The target is a nuclear transport factor 2 family protein from Pseudonocardiaceae: MTTTTTPEDVVREVFRRDGAGDLDGAAALFAPSVDFAIPGAPDIPWIPDADSPEGMREFFRRLHDQLSRESFDITHTLTDGDDVVLLGRLHSVVKATGRPIHSRFAMHMTVTDGLITRWHMYEDGWEVARAAGLVTTD

The starting nanobody, numbered sequentially along its chain, is: QVQLVESGGGLVQAGGSLRLSCVVSGSTFNILRMGWYRQAPGKQRELVAAILSEDFLIYVDSVKGRFTISKDNAKKTVYLQMNSLKPEDTADYFCNLLRNSPGLEYVWGQGTQVTVSS

Co-folded model of the target and the binder:
Amino acid sequence: MTTTTTPEDVVREVFRRDGAGDLDGAAALFAPSVDFAIPGAPDIPWIPDADSPEGMREFFRRLHDQLSRESFDITHTLTDGDDVVLLGRLHSVVKATGRPIHSRFAMHMTVTDGLITRWHMYEDGWEVARAAGLVTTD
Amino acid sequence: QVQLVESGGGLVQAGGSLRLSCVVSGSTFNILRMGWYRQAPGKQRELVAAILSEDFLIYVDSVKGRFTISKDNAKKTVYLQMNSLKPEDTADYFCNLLRNSPGLEYVWGQGTQVTVSS
Repeated sequence: MTTTTTPEDVVREVFRRDGAGDLDGAAALFAPSVDFAIPGAPDIPWIPDADSPEGMREFFRRLHDQLSRESFDITHTLTDGDDVVLLGRLHSVVKATGRPIHSRFAMHMTVTDGLITRWHMYEDGWEVARAAGLVTTD
Repeated sequence: QVQLVESGGGLVQAGGSLRLSCVVSGSTFNILRMGWYRQAPGKQRELVAAILSEDFLIYVDSVKGRFTISKDNAKKTVYLQMNSLKPEDTADYFCNLLRNSPGLEYVWGQGTQVTVSS
């Protein structure tokens, strides 16, 4: 057991629990009030309005229910105080449409007093909307 | 259906130690996180330490290396061992748990006062 848990450790633990299907355990790493944002097209089915551990649990549930994650490659982890920034690439398939999402991403999490208070995901919003069936490519 | 009772607070000189206990009554299934928060006069309640499933431990920076959270499942008890106490550790200390019942629910104890004199 380590007695020194860094912001990066907390973020990694969310991903570990989410990846193992432990959505309750992942949600328990969030603070009571969470600044959640994934900018892009409105009405993406797996992106709820969330501002709490309950909302984050719903978000993770929707991801597992609606997307098949083929890869999620973190290429850089950058830290500054309470802030953690992940850079990488992802490949998911939307189950309802069968369409792939290929995107580079940047994620910004803040860990305040040991719990996550910010979860921002910046990804290719057009690719996501196209894969979700919200736009067409005639 | 779950209650938390803290004990072990008191007055101690700087550099001293205290051990807080939190006894959980009722069902302990679906507990996701147990922890200790503190609230100094005029300040907001802040997390001090937490223990999650698989014994993942969280400490706020100001207590790392000085405080240790642990649990005894047989006694349904969570402990906070506080060493090298400082006057800034003076606060009401609250036991807290987060459980799934359905929906996420916080349960709070009544608190126990810790006063650290210089």

All structures and binding outcomes here come from computational prediction, not measurement.

## Design 1: Pro102 and Leu104

The binder's CDR3 gets aspartate in place of Pro102, which has no steady target contact, and tyrosine in place of Leu104, which rests against the target's Pro53, Glu54 and Arg57. With these mutations, predicted affinity drops sharply.

No reliable complex emerges. Losing proline may loosen the loop, and aspartate may suit the target's acidic Asp24 and Glu54 poorly, but the two mutations cannot be separated. The starting nanobody remains the working design.

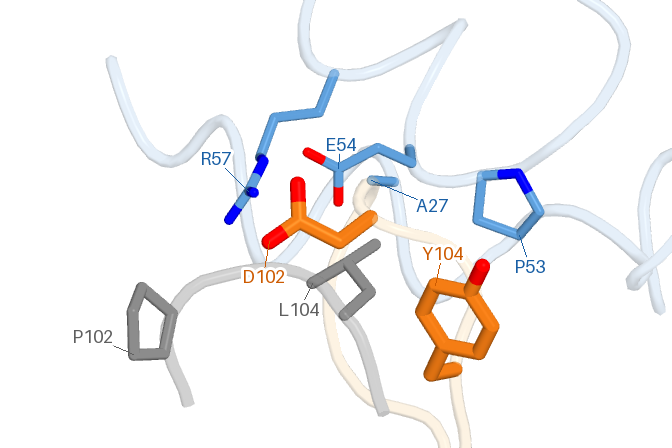
Tyr104 and Asp102 overlaid on the earlier pose, with old side chains gray, new ones orange, and the target's Ala27, Pro53, Glu54 and Arg57 blue. These views use one predicted model apiece and draw its polar contacts as dashes; the text counts only contacts that most of the models share.

## Design 2: Asp55 and Ile58

In CDR2, proline goes in place of Asp55, which makes no lasting contact, and threonine in place of Ile58, which leans on the target's Gly114. What this does to predicted binding is weaken it greatly.

The binder finds no convincing placement. Proline could distort the CDR2 turn, or threonine could offer too little nonpolar surface. Both are dropped.

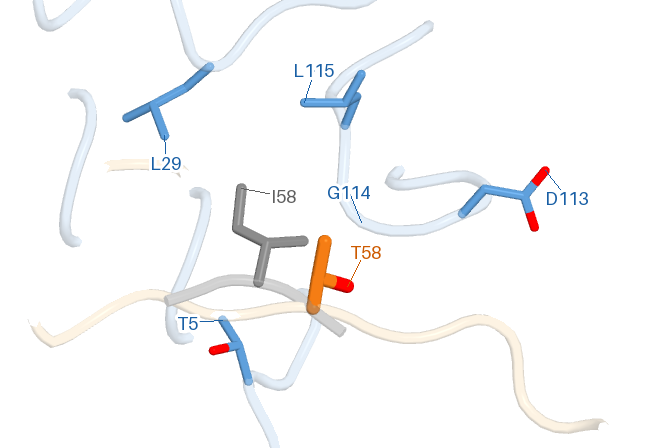
Threonine in place of Ile58, with the target's Asp113, Gly114 and Leu115.

## Design 3: Asn100 and Leu104

Isoleucine goes in place of Asn100, which hydrogen-bonds to the target's Asp24, and tyrosine again in place of Leu104, beside the target's Pro53, Glu54 and Arg57. This variant is predicted to bind more strongly than the working design.

Ile100 now lies against Asp24, and Tyr104 takes over the hydrogen bond, keeping leucine's packing partners and adding the target's Ala27. The pair seems to preserve a polar bond while covering more surface, so Asp102 looks the likelier problem in design 1. Both mutations join the working design.

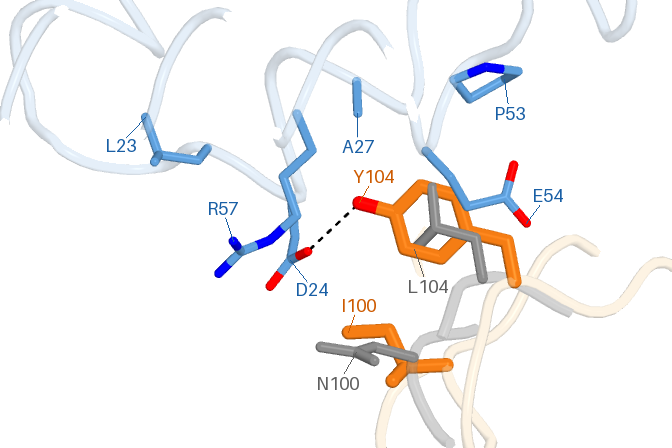
Tyr104 and Ile100, with the target's Asp24, Ala27, Pro53, Glu54 and Arg57.

## Design 4: Arg33 and Leu52

Methionine goes in place of both Arg33 and Leu52. Arg33, in CDR1, hydrogen-bonds to the backbone of the target's Ala28 and touches its Leu115, while Leu52, in CDR2, sits against the target's Arg17, Ala28 and Leu29. When assessed computationally, the binder falls far short of the working design.

There is no dependable pose to inspect. Methionine cannot donate arginine's hydrogen bond and may fit less snugly than leucine. Neither mutation is kept.

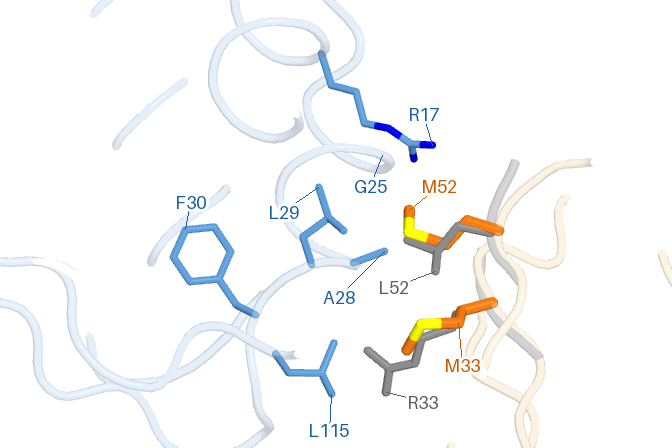
Met33 and Met52 overlaid on the earlier pose, with the target's Arg17, Ala28, Leu29 and Leu115.

## Design 5: Ser53 and Leu98

Threonine goes in place of Ser53, which hydrogen-bonds to the target's Arg17 through backbone and side chain, and methionine in place of CDR3's Leu98, which touches the target's Ala28. The predicted consequence for complex formation is a gain.

Thr53 keeps both bonds, and Met98 reaches the target's Pro53 as well as Ala28, although the binder's Tyr106 loses a contact with the target's Pro32. Methionine's reach or threonine's stiffer shape could be responsible. Both enter the working design.

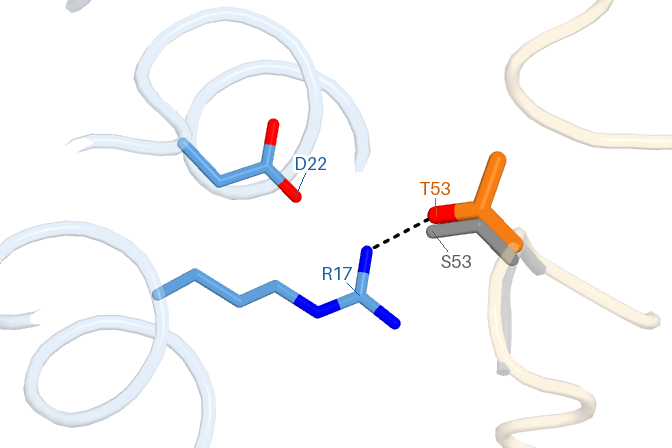
Threonine in place of Ser53, with the target's Arg17 and Asp22.

## Design 6: Arg33 and Met98

Glutamine goes in place of Arg33, the partner of the target's Ala28 and Leu115, and isoleucine in place of Met98, which spans the target's Ala28 and Pro53. The prediction is severely impaired binding.

The complex has no well-defined arrangement. Both replacements are shorter and may fail to reach their partners. The working design stands.

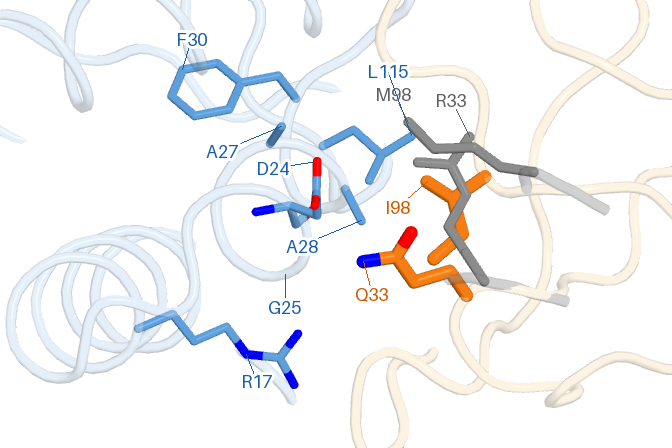
Gln33 and Ile98 overlaid on the earlier pose, with the target's Ala27, Ala28 and Leu115.

## Design 7: Thr53 and Tyr104

Two starting residues return: serine in place of Thr53, which bonds to the target's Arg17, and leucine in place of Tyr104, which bonds to the target's Asp24 and contacts its Ala27, Pro53 and Glu54. With these reversions, predicted affinity falls steeply.

Ser53 only grazes Arg17, and Leu104 holds Pro53 and Glu54 but loses Asp24 and Ala27. Both residues worked in the starting design, so context probably matters: with Ile100 present, neither position 100 nor 104 bonds to Asp24. The reversions are discarded.

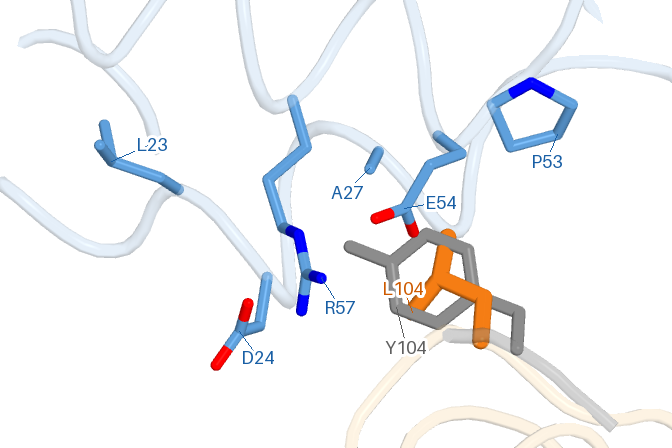
Leucine in place of Tyr104, with the target's Asp24, Ala27, Pro53 and Glu54.

## Design 8: Arg33 and Ile100

Tryptophan goes in place of Arg33, which bonds to the backbone of the target's Ala28, and alanine in place of Ile100, which covers the target's Asp24. The effect on computed binding is to weaken it greatly.

Trp33 hardly meets Ala28, and Ala100 hardly meets Asp24. A rigid ring seems a poor substitute for arginine's long, flexible donor, and alanine is probably too small. Neither carries forward.

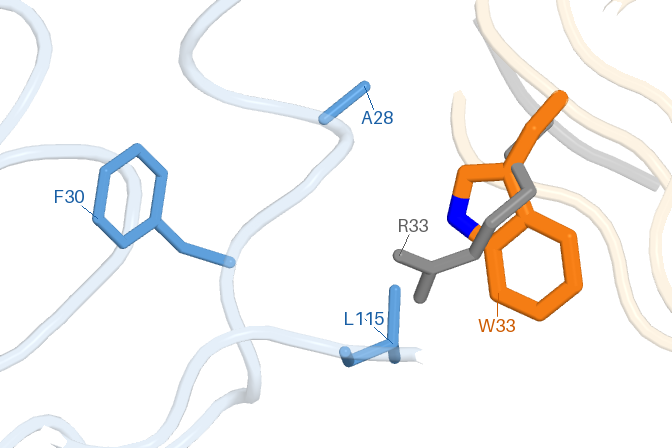
Tryptophan in place of Arg33, with the target's Ala28, Phe30 and Leu115.

## Design 9: Phe56 and Tyr104

Aspartate goes in place of CDR2's Phe56, which nestles against the target's Thr5, Glu13 and Leu29, and asparagine in place of Tyr104, the partner of the target's Asp24. This variant is predicted to be a much weaker binder.

No trustworthy pose appears. Two aromatic rings vanish at once, and Asp56 would bring negative charge toward Glu13, so either could explain it. The working design is unchanged.

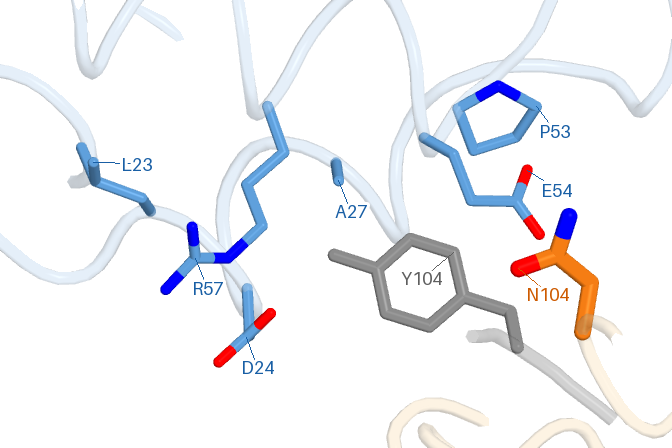
Asn104 overlaid on the earlier pose, with the target's Asp24, Ala27, Pro53 and Glu54.

## Design 10: Glu54

Isoleucine goes in place of the binder's Glu54, a CDR2 residue that forms a salt bridge with the target's Arg16 but lies near its acidic Glu13 and Asp22. In the computed comparison, this binder badly underperforms the working design.

Ile54 makes no steady contact, and neighbouring Thr53 loses both bonds to the target's Arg17. This lone mutation suggests that the salt bridge holds the loop in place and outweighs the nearby repulsion. Glutamate stays.

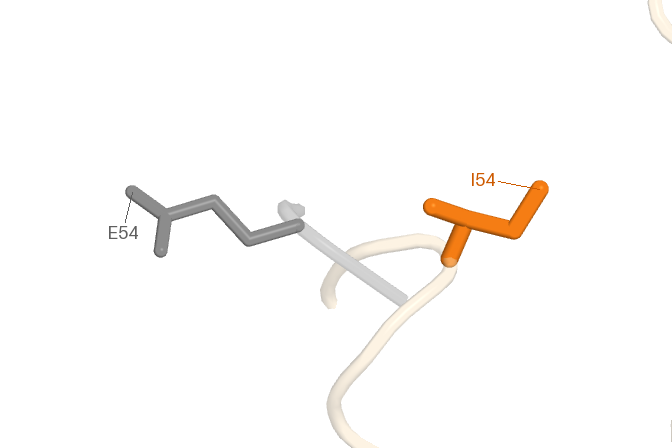
Isoleucine in place of the binder's Glu54, with the old binder overlaid on the new pose and no target residue near enough to draw.

## Design 11: Leu52 and Tyr104

Tyrosine goes in place of Leu52, which touches the target's Ala28 and Leu29, and leucine in place of Tyr104, which bonds to the target's Asp24. For complex formation, the predicted result is a large loss.

The binder's placement becomes uncertain. Tyr52 may crowd the helix, but Leu104 also featured in design 7's loss, so the cause is unclear. Both are set aside.

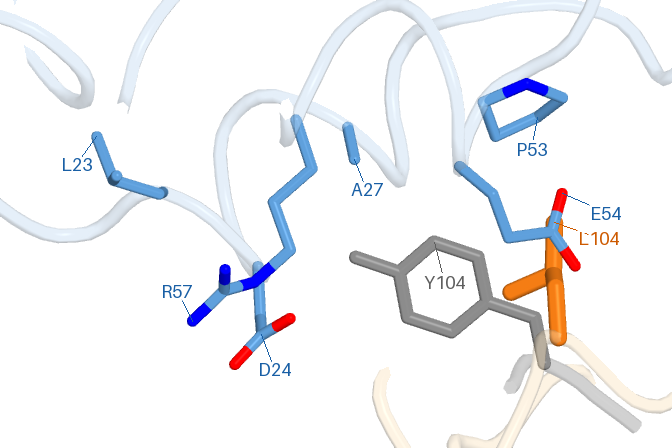
Leu104 overlaid on the earlier pose, with the target's Asp24, Ala27, Pro53 and Glu54.

## Design 12: Glu54 and Tyr104

Tryptophan goes in place of the binder's Glu54, paired with the target's Arg16, and valine in place of Tyr104, bonded to the target's Asp24. The modelled outcome is greatly impaired binding.

No credible complex forms. Neither side chain can reproduce the old polar interaction, and design 10 suggests that losing the salt bridge could suffice. The working design holds.

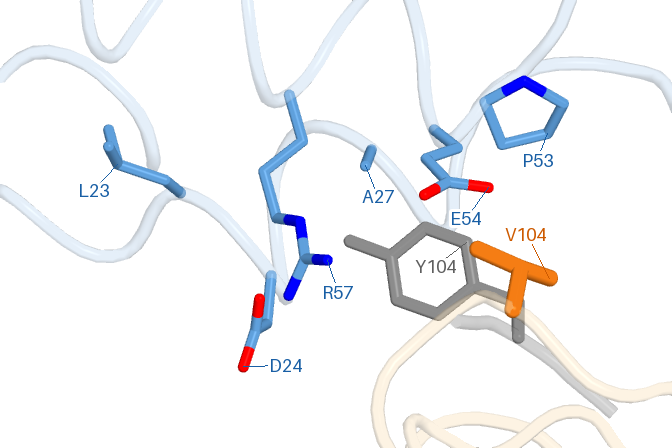
Valine in place of Tyr104, with the target's Asp24, Ala27, Pro53 and Glu54.

## Design 13: Tyr59 and Tyr104

Valine goes in place of CDR2's Tyr59, which only brushes the target's Thr3 and Thr5, and aspartate in place of Tyr104, beside the target's Asp24 and Glu54. Given these mutations, affinity is expected to decrease sharply.

The pose is unresolved. Aspartate between two target acids is a likely source of repulsion, though valine's part is unknown. Neither is adopted.

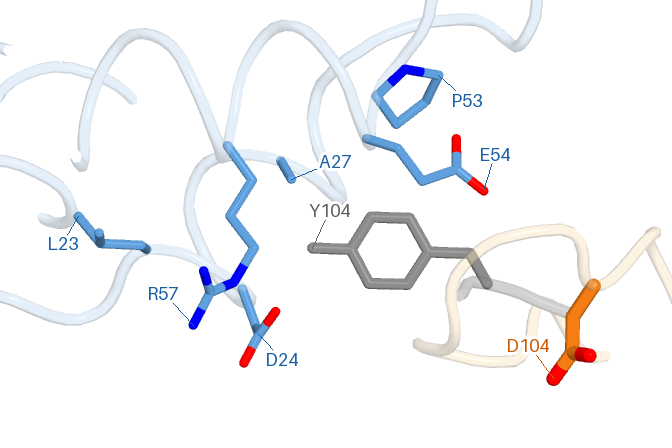
Asp104 overlaid on the earlier pose, with the target's Asp24, Glu54 and Arg57.

## Design 14: Leu32 and Tyr104

Alanine goes in place of CDR1's Leu32, which lies on the target's Asp24 and Ala28, and tryptophan in place of Tyr104, which contacts its Asp24, Ala27, Pro53 and Glu54. What this does to predicted binding is weaken it.

Ala32 scarcely reaches its partners. Trp104 keeps Pro53 and Glu54 but loses Ala27 and its hydrogen bonds. Meanwhile Ile100 picks up the target's Ala27 and Arg57, and Arg33 bonds to the backbone of its Phe30, perhaps softening the loss. The working design keeps leucine and tyrosine.

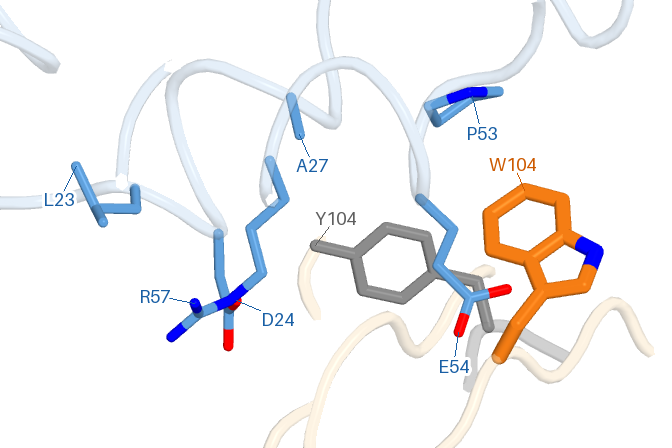
Tryptophan in place of Tyr104, with the target's Asp24, Ala27, Pro53 and Glu54.

## Design 15: Tyr59

Glutamine goes in place of Tyr59, which makes only glancing contact with the target's Thr3 and Thr5. This variant is predicted to bind more strongly than the working design.

Gln59 hydrogen-bonds to the backbone of Thr3, and its own backbone bonds twice with Thr5. The binder's Asp61 replaces Lys64 against the target's Thr4, Phe56 leaves Thr5, and Leu52 regains the target's Arg17. A slimmer polar side chain probably lets the target's N-terminal tail settle alongside the binder. The mutation is kept.

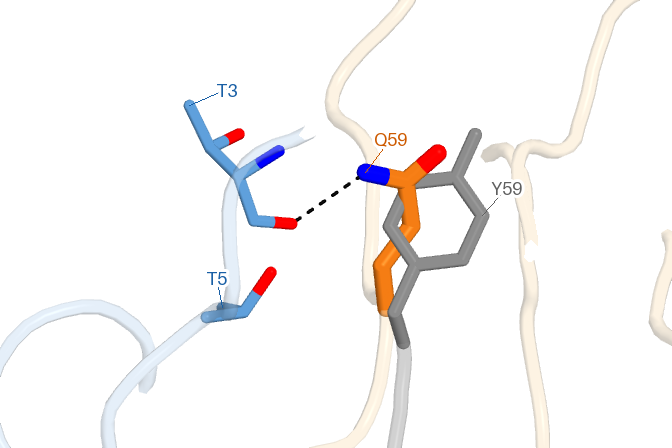
Glutamine in place of Tyr59, with the target's Thr3 and Thr5.

## The resulting nanobody

Design 15 is the best overall, carrying Thr53, Gln59, Met98, Ile100 and Tyr104. Its modelled interface is confident, and it is predicted to bind far better than the start.

Its sequence is: QVQLVESGGGLVQAGGSLRLSCVVSGSTFNILRMGWYRQAPGKQRELVAAILTEDFLIQVDSVKGRFTISKDNAKKTVYLQMNSLKPEDTADYFCNLMRISPGYEYVWGQGTQVTVSS

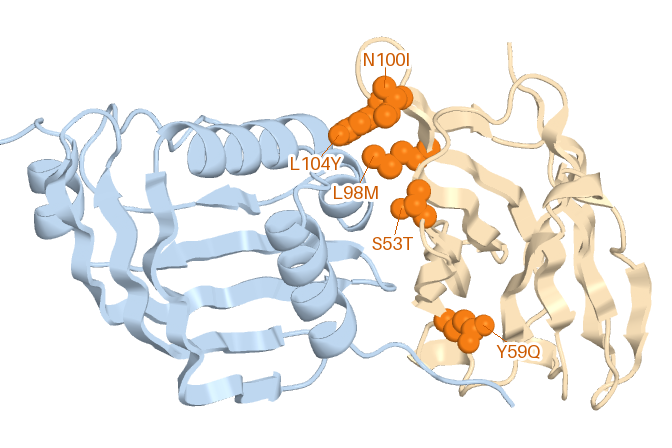
The whole complex, with the target pale blue, the binder pale orange and the mutated side chains as orange spheres.

## What this target wants

The predictions favor a polar grip from CDR2: glutamate at binder position 54 for the target's Arg16, threonine at 53 for Arg17, and glutamine at 59 for the N-terminal tail. The evidence is cleanest at 54 and 59, which were mutated alone.

Along the target's helix from Asp24 to Leu29, they favor nonpolar cover from the binder's Leu32, Leu52, Phe56, Met98 and Ile100, with Arg33 bonding to the backbone of Ala28. Tyrosine suits position 104, where it bonds to the target's Asp24 while its ring reaches Pro53 and Glu54.

They disfavor losing the salt bridge and, with less certainty because those mutations came in pairs, replacing Arg33, shrinking the nonpolar contacts, putting proline at 55, or adding aspartate at 56, 102 or 104.